Q: A glutamate sits on a helix of the target, next to an aspartate and across from a strand with exposed nonpolar side chains. What protein is this, and what faces it?

A: It is a bacterial DUF503 domain-containing protein, and the binder is a nanobody. The structures and all effects on binding come from prediction, so they are plausible estimates rather than measurements.

Q: These are the sequences.

Target: MHIAMLTITFSLPGCGSLKEKRQRMGGMHERFGRNPSVAVCESGEHNSHDASEWSFVVVAASRREVESLCSRIEDKIQSTVDARIISVTREFL

Starting nanobody: QVQLVESGGALVQPGGSLRLSCAASGFTFISKNMRWYRQAPGKEREWVAGMYKGSNVRSYEDSVKGRFTISRDDARNTVYLQMNSLKPEDTAVYYCNVGGDEEYWGQGTQVTVSS

Predicted starting complex, target first:
């Protein structure tokens, strides 16, 4: 069994309120949390209207599967999320 | 047709440096995330570094942080891996990868770090 934590931080240019941030960042749980191998949470920047941090805990039988899931999450975020990625880290546990 | 061609692998001594290149064709290069993987003898292929479309954001596996740098040249459709302070445990075949709906891999380039 292999486990990784993927953490992605975002900037939200032009975002003026926490309400607008929630609208832009909404659907993270729906997009990623339905996969039983993936747990999703907002892990930081809770009080910032123009920044967000999200963490994904990924579990699978092999390291290759964990890495593949991390890459797919990253690619899906880049294609669907209305925010700019400013850092990406993977931590194997 | 998607093609990824790695080059620059060589035999080097510990502490040395190499620059790997991956020439890409058959897709819109600037619209894709690009990654390097490696496979050491007897091990599974493992992720090494990633570079994300439309940004200077880079990610690295912990054992290569501070030693390896991923970069891209969009005019040449090429991704690079600068490898410094090489260690014997960096010995592997290095693969370039393009992500997306379909996953594509190059054939790899051999890096050997040996005293």
């Amino acid at each position: 069994m292999h486990i990784a934590m993927l953490t992605i931080t975002f900037s939200l240019p032009g975002c003026g309120s926490l309400k607008e941030k929630r609208q832009r960042m909404g659907g993270m749980h729906e997009r990623f949390g339905r996969n039983p191998s993936v747990a999703v949470c907002e892990s930081g920047e809770h009080n910032s209207h123009d920044a967000s941090e999200w963490s994904f805990v990924v579990v699978a039988a092999s390291r290759r599967e964990v890495e593949s899931l991390c890459s797919r999450i990253e690619d899906k975020i880049q294609s669907t999320v209305d925010a700019r990625i400013i850092s990406v880290t993977r931590e194997f546990l | 047709q998607v093609q990824l061609v790695e080059s620059g692998g060589a035999l080097v001594q510990p502490g040395g440096s190499l620059r790997l290149s991956c020439a890409a064709s058959g897709f819109t290069f600037i619209s894709k995330n690009m990654r390097w993987y490696r496979q050491a003898p007897g091990k599974e292929r493992e992720w090494v570094a990633g570079m994300y479309k439309g940004s200077n954001v880079r990610s690295y596996e912990d054992s290569v942080k501070g030693r390896f740098t991923i970069s891209r040249d969009d005019a040449r459709n090429t991704v690079y891996l600068q490898m410094n302070s090489l260690k014997p445990e960096d010995t592997a075949v290095y693969y370039c990868n393009v992500g997306g709906d379909e996953e594509y891999w190059g054939q790899g380039t051999q890096v050997t770090v040996s005293s």

How do they meet?

A: Numbering runs sequentially along each chain, not by an antibody scheme. Here, residues 63 to 92 are the target's, and all others named are the binder's. Binder Arg35 forms salt bridges with that acidic pair, Glu74 and Asp75, while Tyr52 hydrogen-bonds to Glu74. The CDR2 loop lies along the target strand, and framework Trp47 rests against Glu67 and Arg90.

Q: The first trial combines Y52F and G99A. Tyr52 bonds to Glu74 and leans on it and Val88, while Gly99 in CDR3 grazes Asp75. What happens?

A: Predicted affinity falls sharply. Phe52 touches Glu74, Gln78, Ile85 and Val88 but lacks the hydroxyl for the hydrogen bond, a plausible cause. Ala99 still only grazes Asp75, and binder Glu61 loses its salt bridge to Arg63.

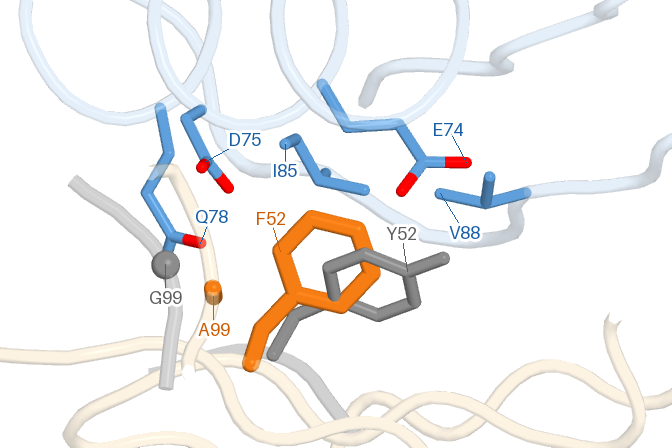
Y52F and G99A near target Glu74, Asp75 and Val88, with old side chains gray, new ones orange and target residues blue. Here and below, any dashes link polar atoms that lie close in one sampled model; the discussion ignores those that don't recur across predictions.

Q: What about V57M with R58Y, both in CDR2? Val57 lies against Ile85, Ile86 and Ser87, and Arg58 brushes Val88.

A: The variant is predicted to bind far more weakly. It has no reliable placement, so its contacts are unknown. Methionine may be too long to fit against the strand, though Tyr58 could also be responsible.

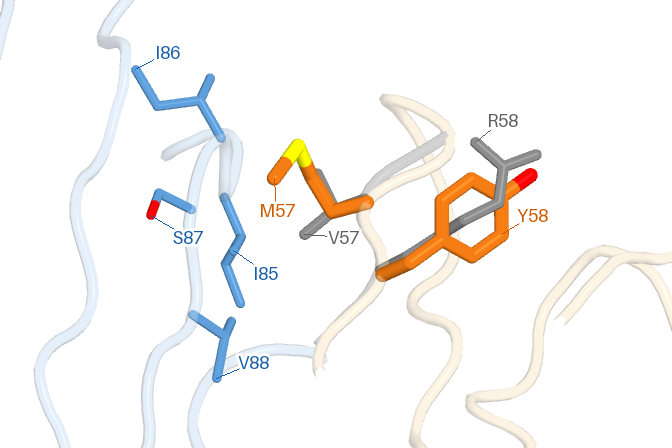
V57M and R58Y beside target residues Ile85 to Val88.

Q: Next come K53A and S55T in CDR2. Lys53 touches Gln78 and bonds to it through its own backbone; Ser55 has no steady contact.

A: These are predicted to strengthen binding, and both carry forward. Ala53 still touches Gln78, without the hydrogen bond, and Thr55 brushes Ile85. Val57 now reaches Val88, while binder Arg45 comes near the like-charged Arg64. Shedding the long lysine may let the loop settle, but neither substitution is isolated.

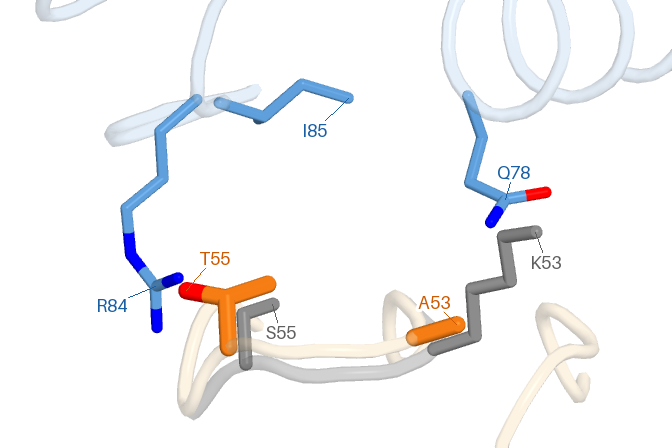
K53A and S55T with target Gln78, Arg84 and Ile85.

Q: On that design, what do S31A and V57N do? Ser31 in CDR1 has no steady contact, and Val57 covers Ile85 through Val88.

A: They are predicted to weaken binding greatly. Asn57 bonds to the backbone of Ile85 and Ile86 but nestles against only Ile86, and Ala53 leaves Gln78. Ala31 makes no lasting contact. The polar bonds seem a poor exchange for nonpolar contact.

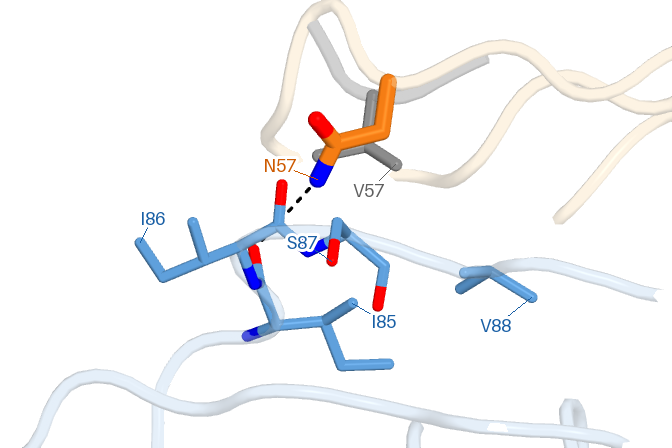
V57N against target residues Ile85 to Val88.

Q: And V57T with G100R? Val57 covers that same stretch, and the backbone of Gly100 in CDR3 bonds to Asp75.

A: Predicted affinity falls a long way. Thr57 bonds to the backbone of Ile85 and Ile86, and Thr55 to that of Ile85, while Arg100 merely skims Asp75. Threonine is about valine's size, so its polarity or the lost Gly100 bond is a likelier cause than crowding at 57.

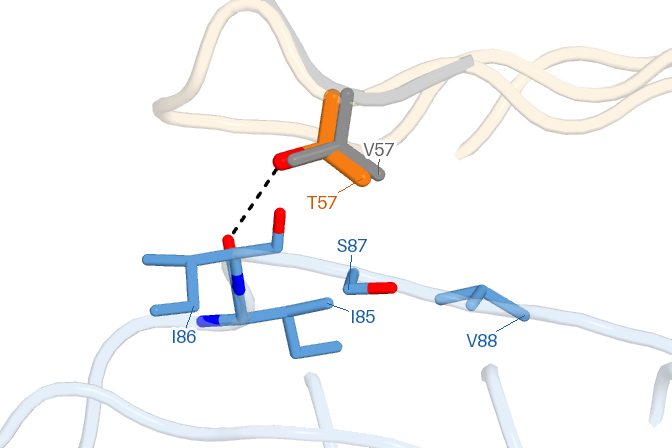
V57T alongside target residues Ile85 to Val88.

Q: Consider Y52H and R58W. Tyr52 bonds to Glu74 and touches Val88, which Arg58 brushes.

A: Binding is predicted to be much weaker. His52 still touches Glu74 and Val88 but makes no hydrogen bond, perhaps because it is too short. Trp58 adds bulk with hardly any contact. Arg45 moves away from Arg64, apparently without compensating.

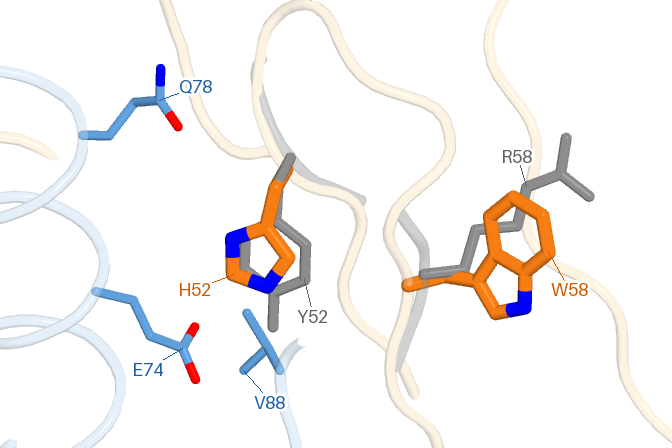
Y52H and R58W near target Glu74, Gln78 and Val88.

Q: What if N33H accompanies Y52F? Asn33 in CDR1 bonds to Asp75 and touches Gln78, and Tyr52 bonds to Glu74.

A: The pair is predicted to weaken binding severely. No dependable arrangement emerges. Both substitutions alter hydrogen-bond partners of the acidic pair, which may leave it poorly satisfied.

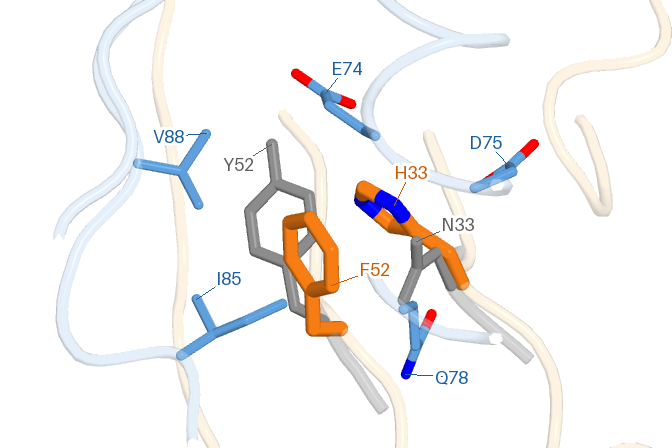
Y52F and N33H with target Glu74, Asp75 and Gln78.

Q: Now Y52D and G54A. Tyr52 spans Glu74 and Val88, and Gly54 in CDR2 just reaches Arg84.

A: Predicted affinity falls steeply, and the binder's position becomes uncertain. Aspartate removes the ring and would put a negative charge near Glu74, probably an unfavorable combination. Ala54 might also restrict the loop.

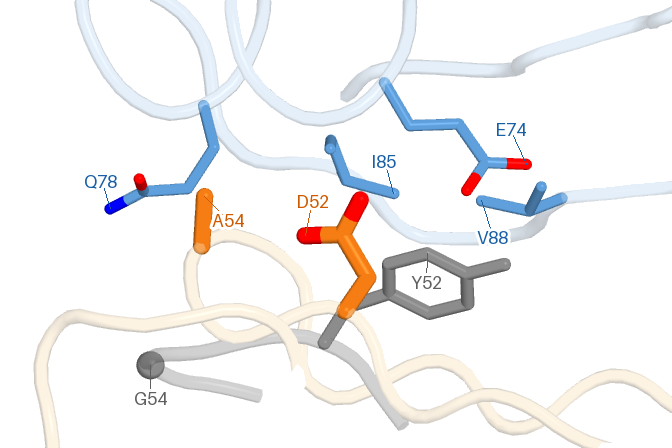
Y52D and G54A laid onto the earlier design's pose, with target Glu74, Ile85 and Val88.

Q: How about Y52M with S59R? Tyr52 bonds to Glu74, and both it and Ser59 in CDR2 rest on Val88.

A: This design is predicted to bind much more weakly. Its contacts cannot be read reliably. Methionine offers nonpolar surface but cannot replace the hydroxyl, and Arg59 could be repelled by the target's Arg90.

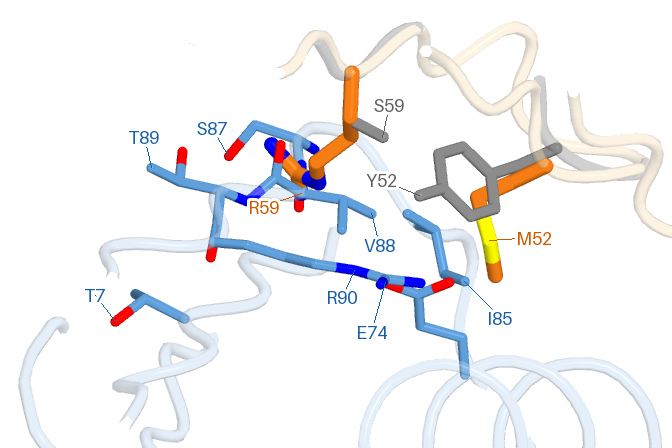
Y52M and S59R overlaid on the earlier design's pose, near target Glu74, Val88 and Arg90.

Q: Take S31H and Y52K. Ser31 has no steady partner, whereas Tyr52 engages Glu74 and Val88.

A: A large fall in affinity is predicted, with no settled binding geometry. Lysine could in principle pair with Glu74, but a flexible charged chain is probably a poor substitute for a ring beside Val88. The part played by His31 is unknown.

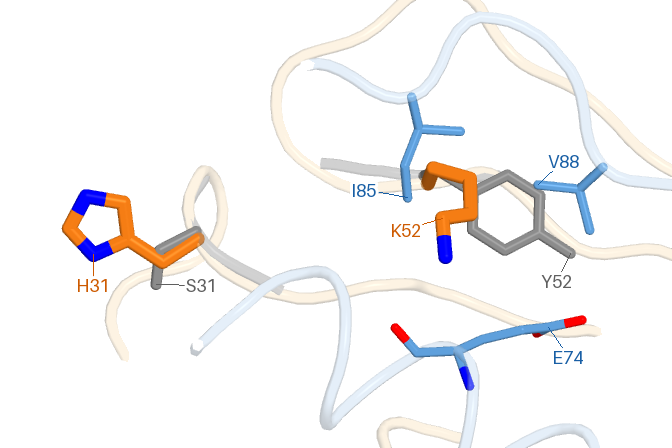
Y52K and S31H set on the earlier design's pose, with target Glu74, Ile85 and Val88.

Q: Another trial joins R35W, Y52V and G54D. Arg35 in CDR1 pairs with Glu74 and Asp75 and bonds to Ser71, despite lying near Arg90. Tyr52 bonds to Glu74, and Gly54 grazes Arg84.

A: Together they are predicted to weaken binding drastically. The complex has no trustworthy model. Neither tryptophan nor valine can replace the charge and hydroxyl that meet Glu74, which may be explanation enough, whatever Asp54 does.

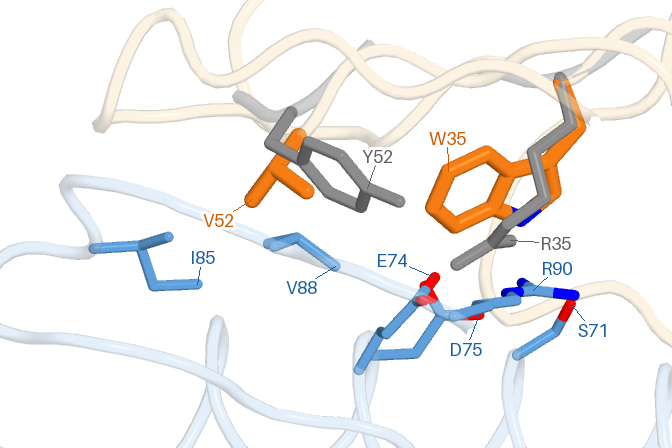
R35W and Y52V laid onto the earlier design's pose, with target Ser71, Glu74, Asp75 and Val88.

Q: What of S31N, N56D and E103G? Neither Ser31 nor Asn56 in CDR2 holds a contact, and Glu103 in CDR3 skims Ser68.

A: Predicted affinity rises, making this the best design so far. Asn31 brushes Gln78, while Asp56 and Gly103 have no steady partners. Elsewhere Trp47 gains Phe92 and Asp101 gains Ser68, though Gly100 loses its bond to Asp75. A small shift in seating may be responsible, but the contacts single out no substitution.

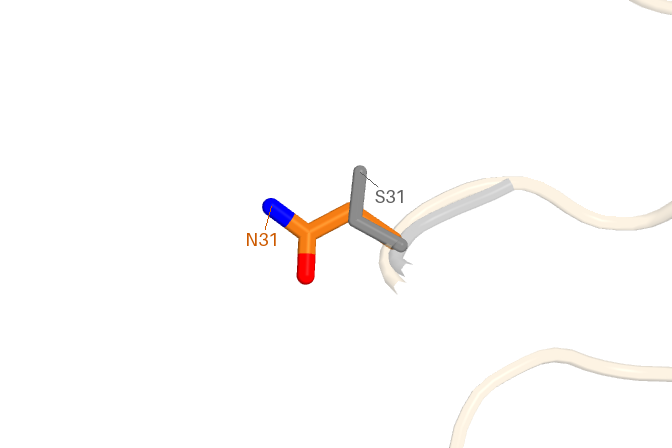
S31N, with no target residue close enough to be drawn.

Q: With those three kept, what do T55Q and V57W do? Thr55 lightly touches Arg84 and Ile85, and Val57 covers Ile85 through Val88.

A: The design is predicted to bind far more weakly. Gln55 rests on Ile85, and Trp57 lies along Ile86 to Val88, bonding to the backbone of Val88. However, binder Tyr37 loses its bond to Ser71 and Ala53 leaves Gln78, suggesting that the added bulk displaces the binder.

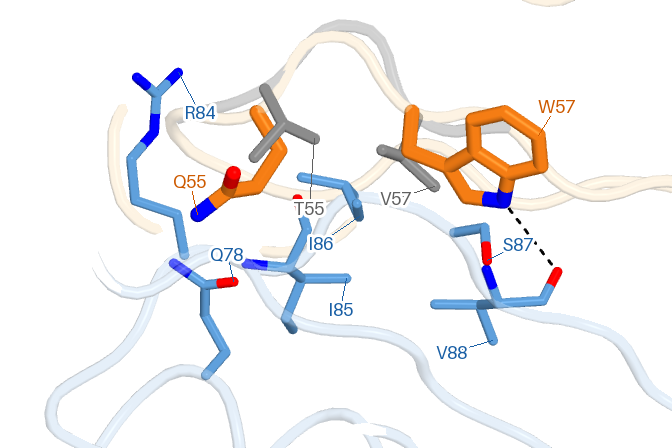
V57W and T55Q along target residues Arg84 to Val88.

Q: And T55S with V57A? Again Thr55 skims Arg84 and Ile85, and Val57 lies along the strand.

A: This one is predicted to bind more tightly and becomes the best design so far. The restored Ser55 lies against Arg84 and bonds to the backbone of Ile85. Ala57 touches Ile85 and Ile86, and Tyr52 gains Ile85. Smaller side chains may let the loop approach more closely, though the credit cannot be divided.

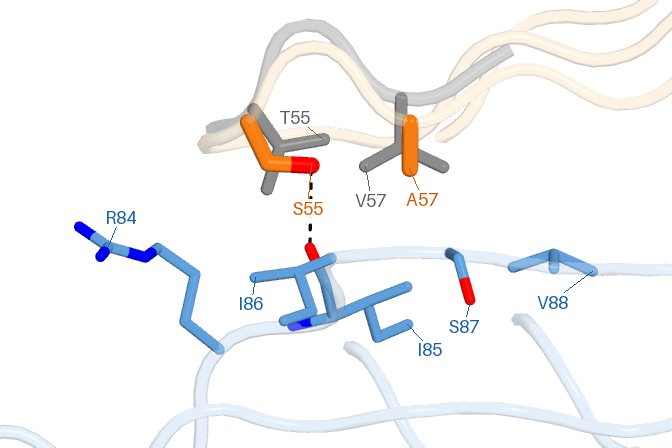
V57A and T55S along target residues Arg84 to Val88.

Q: From there, consider R35I, S55N and G99N. Arg35 holds Ser71, Glu74 and Asp75, Ser55 meets Arg84 and Ile85, and Gly99 grazes Asp75.

A: Predicted affinity falls heavily, and no placement is convincing. Isoleucine can form neither salt bridges nor side-chain hydrogen bonds, a likely cause, although either asparagine might contribute.

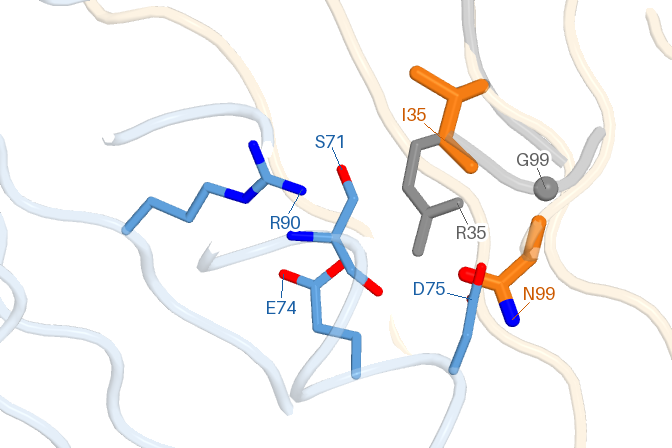
R35I and G99N overlaid on the earlier design's pose, with target Ser71, Glu74, Asp75 and Arg90.

Q: What about Y52A with A57W? Tyr52 bonds to Glu74 and touches Ile85 and Val88; Ala57 sits against Ile85 and Ile86.

A: Much weaker binding is predicted, with the orientation left unresolved. Moving the large ring from 52 to 57 presumably abandons Glu74 while crowding the strand.

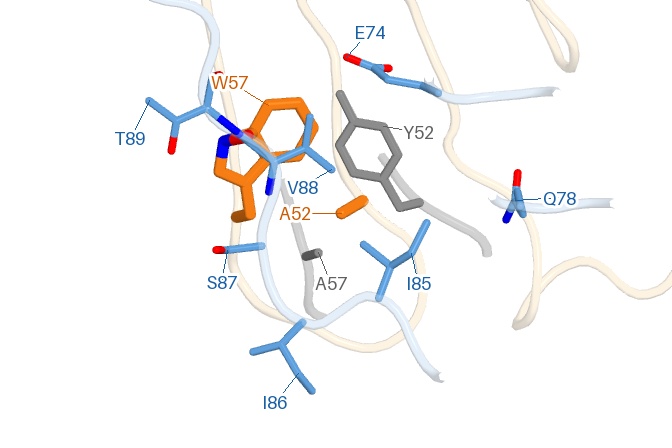
Y52A and A57W with target Glu74 and residues Ile85 to Val88.

Q: Then N31H, N33L and A57L. Asn31 brushes Gln78, Asn33 touches it and bonds to Asp75, and Ala57 meets Ile85 and Ile86.

A: The substitutions are predicted to weaken binding greatly. No reliable contacts are available to explain it. Leu33 cannot make the side-chain bond to Asp75, and Leu57 may be too large.

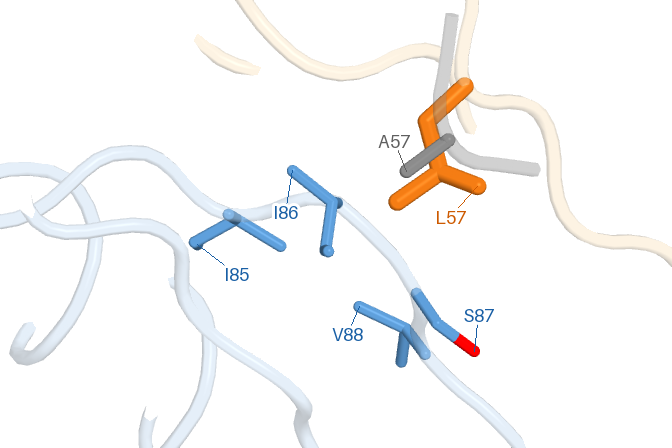
A57L beside target residues Ile85 to Val88.

Q: How do R35H and A53T fare? Arg35 engages Ser71 and the acidic pair, and Ala53 touches Gln78.

A: Predicted affinity falls sharply. His35 makes only glancing contact with Ser71, Glu74 and Arg90. Thr53 gains a backbone bond to Gln78 and Asp101 touches Arg64, but Asn33 leaves Gln78, and Tyr52 and Ala57 leave Ile85. The shorter, mostly neutral histidine probably cannot stand in for arginine.

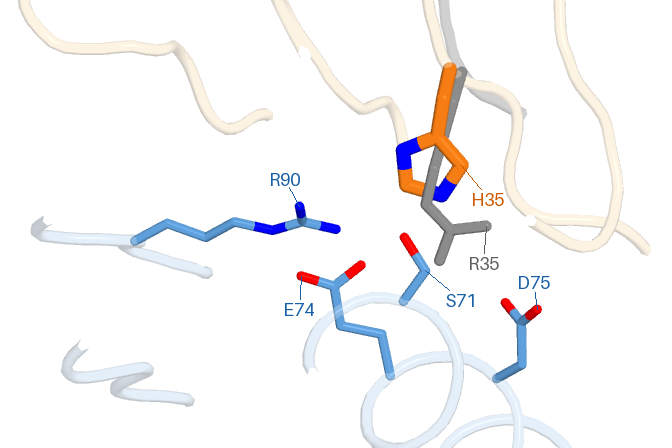
R35H facing target Ser71, Glu74, Asp75 and Arg90.

Q: Which design is best overall?

A: The one from the T55S and V57A trial, predicted to bind far more tightly than the start, with a confidently modelled interface. Its net substitutions are S31N, K53A, N56D, V57A and E103G.

Final nanobody: QVQLVESGGALVQPGGSLRLSCAASGFTFINKNMRWYRQAPGKEREWVAGMYAGSDARSYEDSVKGRFTISRDDARNTVYLQMNSLKPEDTAVYYCNVGGDEGYWGQGTQVTVSS

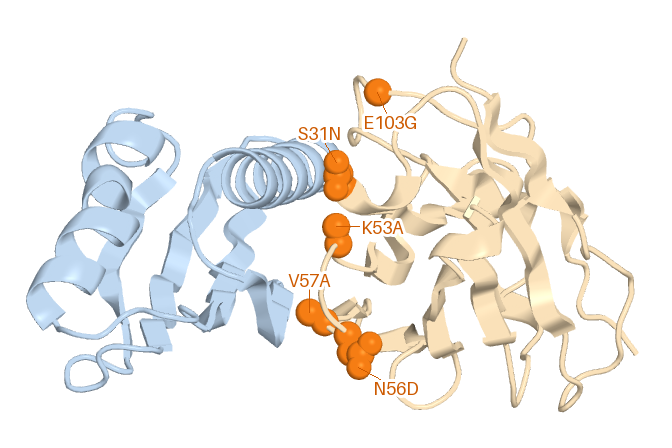
The whole final complex, with the target pale blue, the binder pale orange and side chains that differ from the start as orange spheres.

Q: What does this target want from a binder?

A: The predictions favor a charged, hydrogen-bonding center against the helix: Arg35 for Ser71, Glu74 and Asp75, Asn33 for Asp75, and Tyr52, whose hydroxyl meets Glu74 while its ring covers Ile85 and Val88. Every variant replacing one of these has much lower predicted affinity, though each also carries other substitutions.

Along CDR2 they favor small side chains: Ala53 at Gln78, Ser55 at the backbone of Ile85, Ala57 against Ile85 and Ile86, and Ser59 at Val88. Around the edge, the best model has Trp47 against Glu67, Arg90 and Phe92, with Glu61 and Asp101 forming salt bridges to Arg63 and Arg64, although these positions go untested. The predictions argue against stripping the acidic pair of its partners and against bulky or polar residues at 57, even when they add hydrogen bonds to the strand.